Mutations in a nanobody directed at a bacterial nuclear transport factor 2 family protein

The starting design was a 115-residue nanobody that met its target, a bacterial nuclear transport factor 2 family protein, through all three CDR loops and part of the framework. Nothing was tested in the laboratory; all structures and outcomes were computed. Residues are numbered sequentially along each chain, not by an antibody scheme.

Target: MGDDDGARRARNQALYERMTAAQNAKDAAGFLACFTDDVVFEAPAYTKHGEPIAVGRDAMGAMFEVLKQKFDTMDYRVKRFIPAVDPDLVIVEVTGDNAVAGTDKRYRNQYLFLVGCRDGRIASIYEYSNPQVYADAVD

Starting nanobody: EVQLVESGGGLVQTGDSLRLSCAASGSVSDALFMAWFRQAPGKQRELVARVFINDSTNYADFAKVRFTISRDTAKQTVYLQMSSLRPEDTAVYYCAVLYGGREYWGQGTQVTVSS

CDR1 lay against a target helix, with Leu32 on Met63 and Val66 and Asp30 in a salt bridge to Lys70. In CDR2, Phe52, Ile53 and Asn54 covered the same helix around Ala62, while Arg50 and Asn54 donated hydrogen bonds to the target backbone. In CDR3, Arg102 paired with target Asp139, and Glu103 hydrogen-bonded to the backbone of target Lys48. Framework residues Arg45 and Trp105 rested against target His49.

The first candidate combined D30Q in CDR1 with N58W in CDR2 and ranked lower than the start. It could not be placed reliably on the target. Glutamine removed the charge that had paired with target Lys70, and tryptophan added bulk where asparagine had only grazed target Val55. Either could have been responsible, and neither was kept.

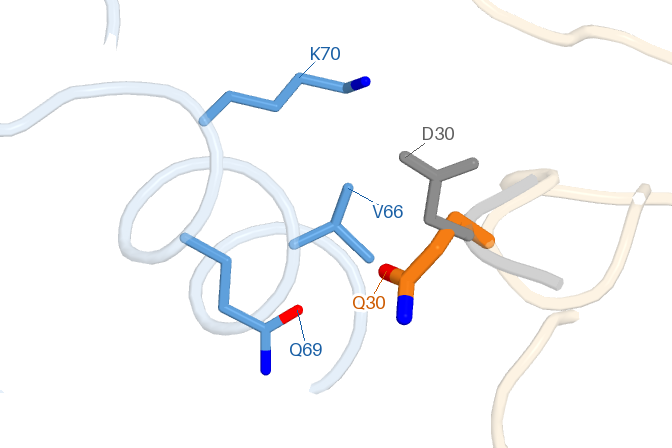
D30Q near target Val66, Gln69 and Lys70, with the old side chain in gray, the new one in orange and target residues in blue. Each close-up shows one of several predicted models, with close polar atoms joined by dashes; the text follows the consensus of the predictions, so the two can differ.

L32F in CDR1, together with G100L in CDR3, was predicted to strengthen binding. Phe32 retained leucine's contacts with target Met63 and Val66 and also reached Leu67. Leu100 lay against target Val138 and Asp139, which glycine had scarcely met. Elsewhere, the binder's Phe33 and Arg50 gained contacts with target Ile53 and its Asn58 met target Ala59, while its Asn54 left target Ala62. Both mutations plausibly buried more nonpolar surface, but their contributions were not separated. This became the best design so far.

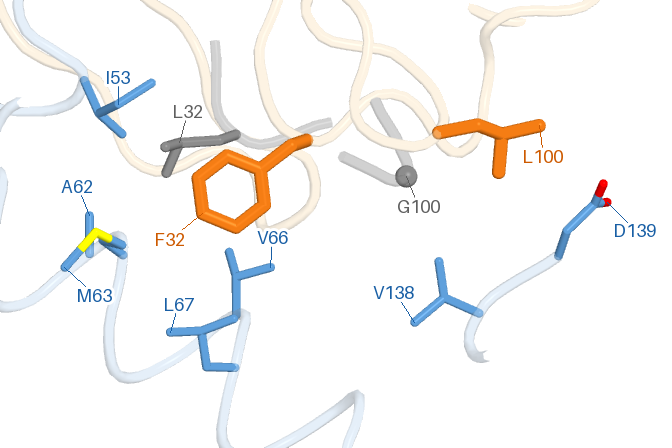
L32F and G100L with target Ile53, Ala62, Met63, Val66, Leu67, Val138 and Asp139.

G101S in CDR3 was predicted to weaken binding. Glycine had sat at the fringe of target Tyr46, Pro131 and Tyr134, whereas serine contacted Tyr134 and Ala135 and hydrogen-bonded to Asp139. The pose shifted, adding CDR1 contacts but costing CDR2 its hydrogen bond to the backbone of target Ile53 and contacts with Ala59 and Ala62. The gains apparently did not repay those losses, and glycine stayed.

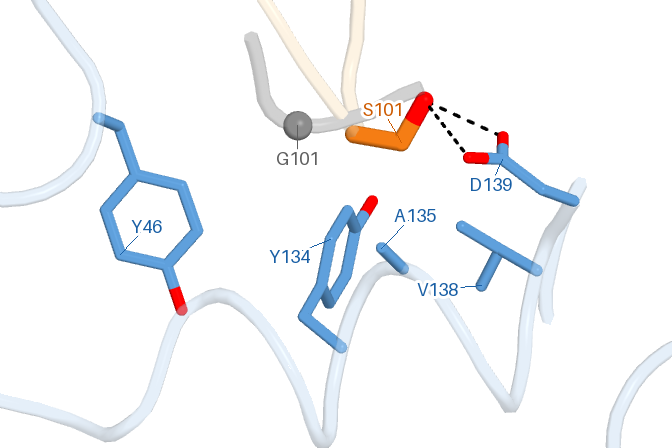
G101S with target Tyr46, Tyr134, Ala135, Val138 and Asp139.

With L98V in CDR3, the design ranked far lower and had no dependable pose. Leu98 had made only glancing contact with target Tyr46 and Ile53, too little to explain so large an effect. The shorter, beta-branched valine may have supported the base of the loop less well.

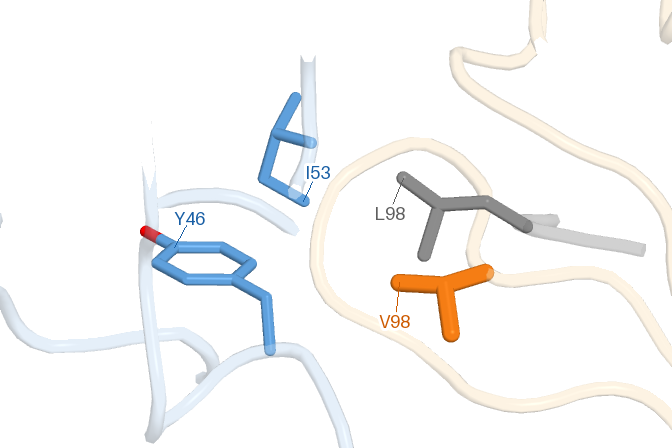
L98V with target Tyr46 and Ile53.

F32T was predicted to destabilize the complex severely. The phenylalanine ring had covered target Met63, Val66 and Leu67, and without it the binder's position became uncertain. Threonine is small and partly polar, and probably could not cover that hydrophobic face of the helix.

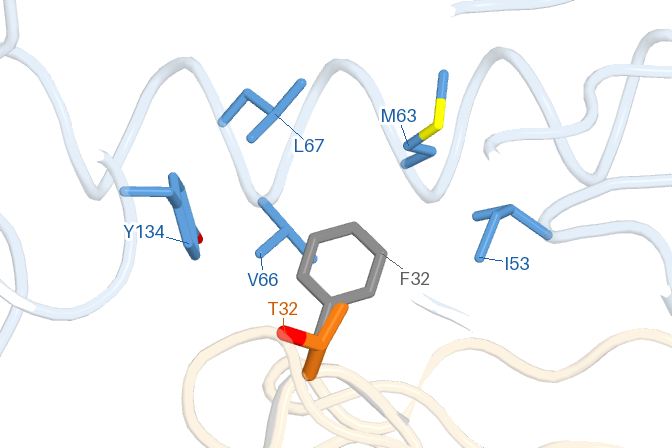
F32T, laid onto the earlier design's pose, with target Ile53, Met63, Val66, Leu67 and Tyr134.

The CDR3 mutation R102Y ranked far below the best design so far, with no reliable placement. In the pose it was compared with, Arg102 only brushed target Tyr46, so the contacts did not account for the drop. Arginine had paired with target Asp139 in the starting design, however, and tyrosine would remove that option.

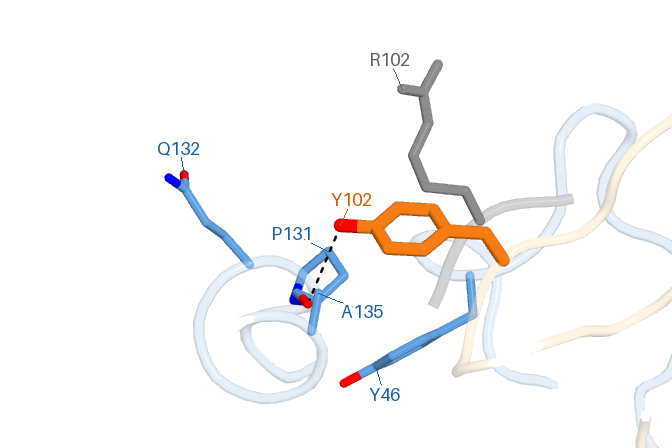
R102Y with target Tyr46, Pro131, Gln132 and Ala135.

N58G in CDR2 was predicted to weaken binding greatly, and no trustworthy pose emerged. The binder's Asn58 had rested on target Ala59. Glycine removed that side chain and also added backbone freedom, which may have loosened the edge of CDR2.

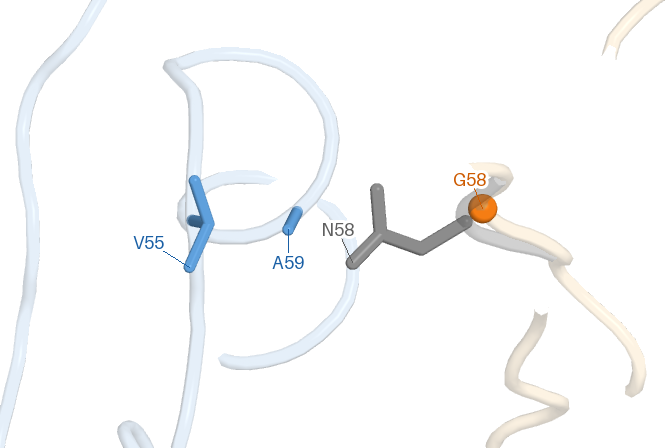
N58G, laid onto the earlier design's pose, with target Val55 and Ala59.

N58I, at the same position, left the ranking essentially unchanged and was not adopted. Isoleucine made no persistent contact with the target, so the contact with Ala59 appeared dispensable. This suggested that glycine had been costly through its effect on the binder's own structure.

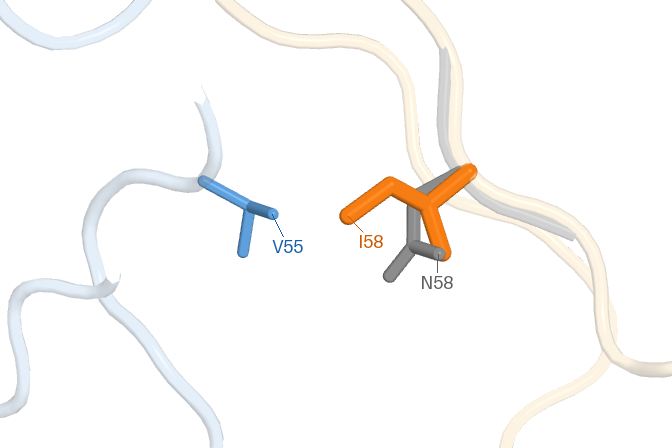
N58I near target Val55, with the old binder laid onto the new pose.

Pairing F32L in CDR1 with N54M in CDR2 gave a much lower rank and an unresolved pose. Leucine gave up the ring that spanned target Met63, Val66 and Leu67. Methionine replaced a small polar residue at the margin of target Ala62, Glu65 and Val66. The loss could not be assigned to either mutation alone.

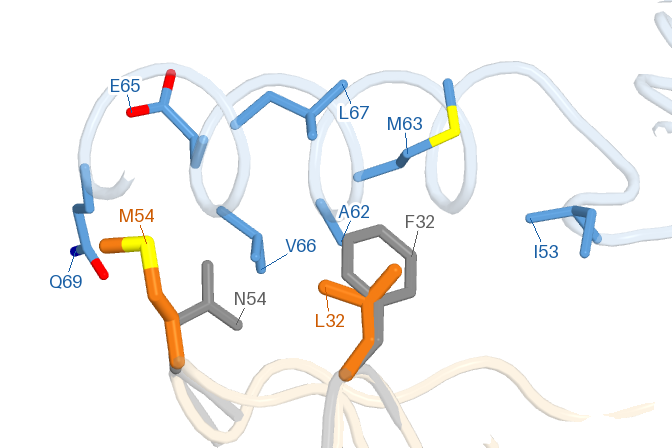
F32L and N54M, laid onto the earlier design's pose, with target Ile53, Ala62, Met63, Glu65, Val66, Leu67 and Gln69.

S56V in CDR2 was predicted to destabilize the complex markedly, leaving its geometry in doubt. Ser56 had only skimmed target Ala62, so lost contacts offered little explanation. A branched, nonpolar side chain may have suited the loop's conformation poorly.

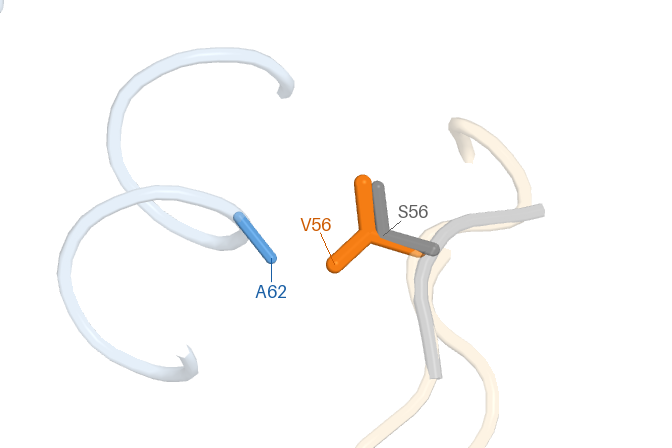
S56V, laid onto the earlier design's pose, with target Ala62.

The neighboring CDR2 mutations D55G and S56P together ranked far lower, again without a credible pose. The binder's Asp55 had no lasting target contact, and Ser56 had very little. Glycine and proline both alter backbone preferences, so a reshaped loop was a plausible cause, though neither was tested alone.

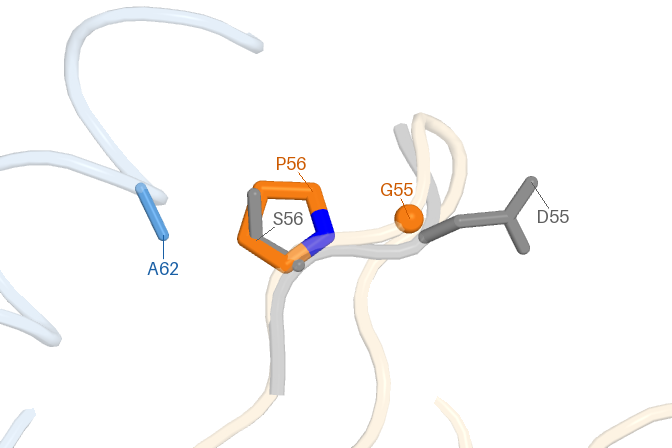
D55G and S56P, laid onto the earlier design's pose, with target Ala62.

For F32P, predicted binding was much weaker and the binder could not be positioned with confidence. Proline lacks the reach of phenylalanine toward target Met63, Val66 and Leu67, and it constrains the backbone. As with threonine, the result was consistent with a need for a large hydrophobic side chain here.

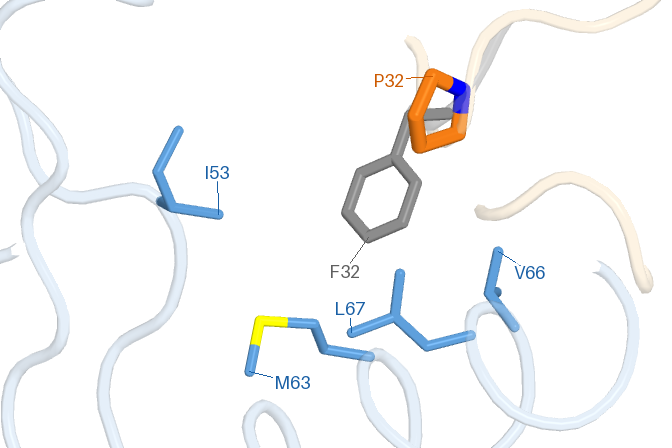
F32P, laid onto the earlier design's pose, with target Ile53, Met63, Val66 and Leu67.

G101L in CDR3 was predicted to stabilize the complex. Leucine settled against target Tyr46 and Tyr134, both of which glycine had hardly reached. The pose shifted, bringing the binder's Asp30, Phe33 and Phe37 onto target Val66, Thr47 and His49, respectively, while CDR2 lost its hydrogen bond to target Ile53 and contacts with Ala62 and Val66. Serine had also displaced CDR2, so the difference probably lay in leucine's ability to bury nonpolar surface against both aromatic rings. The mutation was carried forward.

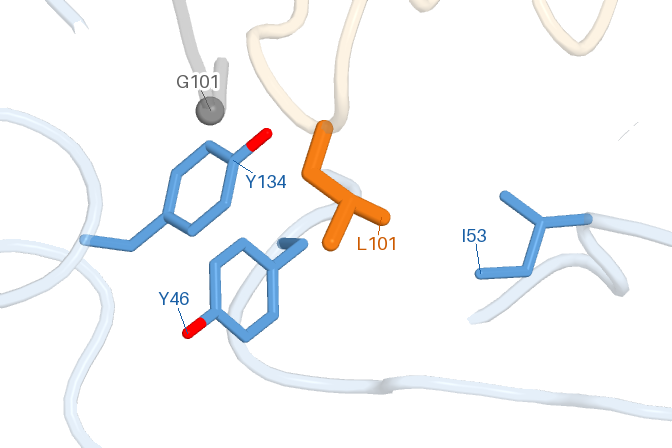
G101L with target Tyr46, Ile53 and Tyr134.

The CDR3 pair R102N and E103P was predicted to weaken binding substantially and yielded no reliable pose. In the best design so far, Arg102 contacted target Ala135 and formed a salt bridge with Asp139, while Glu103 lay against Thr47 and Lys48 and hydrogen-bonded to the Lys48 backbone. Asparagine is short and uncharged, and proline cannot reproduce glutamate's polar interactions. Either loss could have contributed.

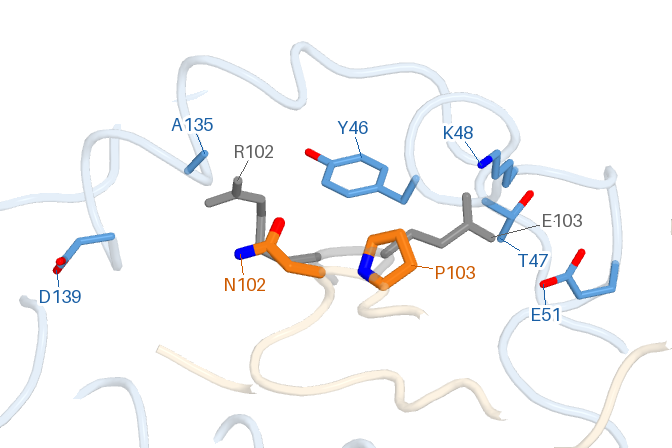
R102N and E103P with target Tyr46, Thr47, Lys48, Glu51, Ala135 and Asp139.

F33V in CDR1 ranked higher and became the best design so far. Phenylalanine had touched target Thr47 and Ile53, whereas valine touched only Ile53. No new contact explained the improvement; the smaller hydrophobic side chain may have relieved crowding.

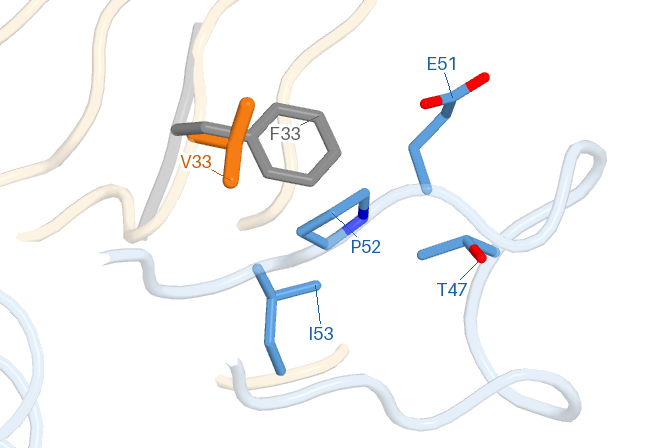
F33V with target Thr47, Glu51, Pro52 and Ile53.

Y99L in CDR3 was predicted to strengthen binding and was retained. Neither tyrosine nor leucine made steady contact with the target, and the adjacent Leu100 lost a backbone hydrogen bond to target Tyr134. The contacts therefore left the gain unexplained, although an effect on the shape of CDR3 was possible.

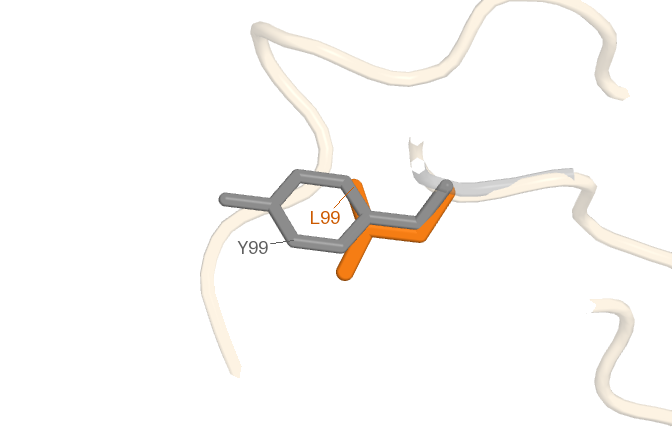
Y99L, with no target residue close enough to be drawn.

Combining the reversions F32L and L101G was predicted to destabilize the complex considerably. Leu32 kept contact with target Ile53 and Met63 but not Val66 or Leu67, and Gly101 largely vacated target Tyr46 and Tyr134. The binder's Leu100 moved onto Val66 and Leu67 and regained its hydrogen bond to Tyr134, while Arg102 withdrew from Tyr134 and Ala135. The rearrangement apparently could not replace the larger side chains, so Phe32 and Leu101 were kept.

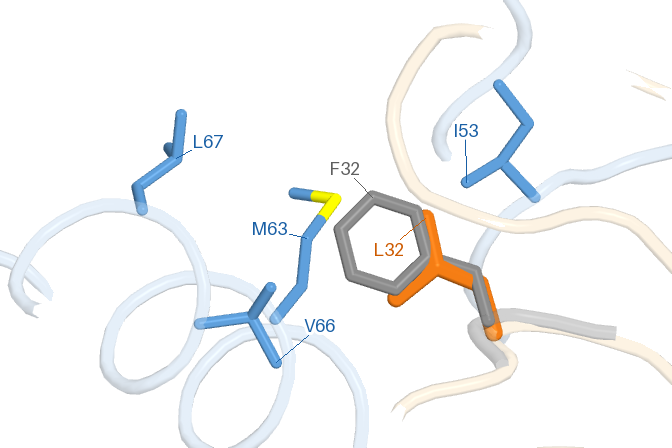
F32L with target Ile53, Met63, Val66 and Leu67.

D30N in CDR1 made no appreciable difference to predicted binding, and aspartate was left in place. Both side chains lay against target Val66. The original salt bridge to Lys70 was absent by this stage, which may explain why removing the charge mattered so little.

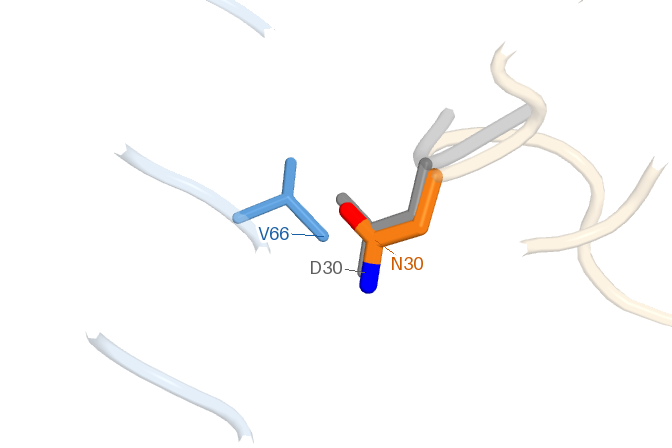
D30N with target Val66.

The best design overall carried L32F, F33V, Y99L, G100L and G101L. It ranked far higher than the start, and its interface was predicted with confidence.

Final nanobody: EVQLVESGGGLVQTGDSLRLSCAASGSVSDAFVMAWFRQAPGKQRELVARVFINDSTNYADFAKVRFTISRDTAKQTVYLQMSSLRPEDTAVYYCAVLLLLREYWGQGTQVTVSS

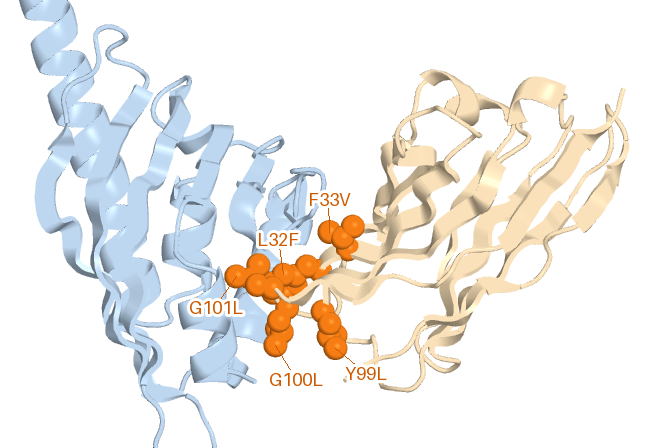
The final complex, with the target in pale blue, the binder in pale orange and the side chains that differ from the start as orange spheres.

Against this target, the predictions favored hydrophobic coverage of two patches, with polar contacts alongside. Binder position 32 did best with a large aromatic side chain spanning target Ile53, Met63, Val66 and Leu67, and position 101 with a leucine against target Tyr46 and Tyr134. A compact valine was preferred at 33, and leucine at 98 and, for unclear reasons, at 99. Leu100, which ended against target Lys70, was never tested alone. The favored design also kept Arg102 paired with target Asp139, Glu103 bonded to the backbone of target Lys48, and Arg50 paired with target Glu51. Its Phe52 lay along the target strand from Ile53 to Val55, and framework Phe37, Arg45 and Trp105 surrounded target His49.

The predictions argued against small side chains at binder positions 32 and 101, valine at 56 or 98, glycine at 58 and tyrosine at 102. Every candidate that introduced a proline also ranked far lower, though only F32P isolated one. Asparagine at 30 and isoleucine at 58 were tolerated without predicted benefit.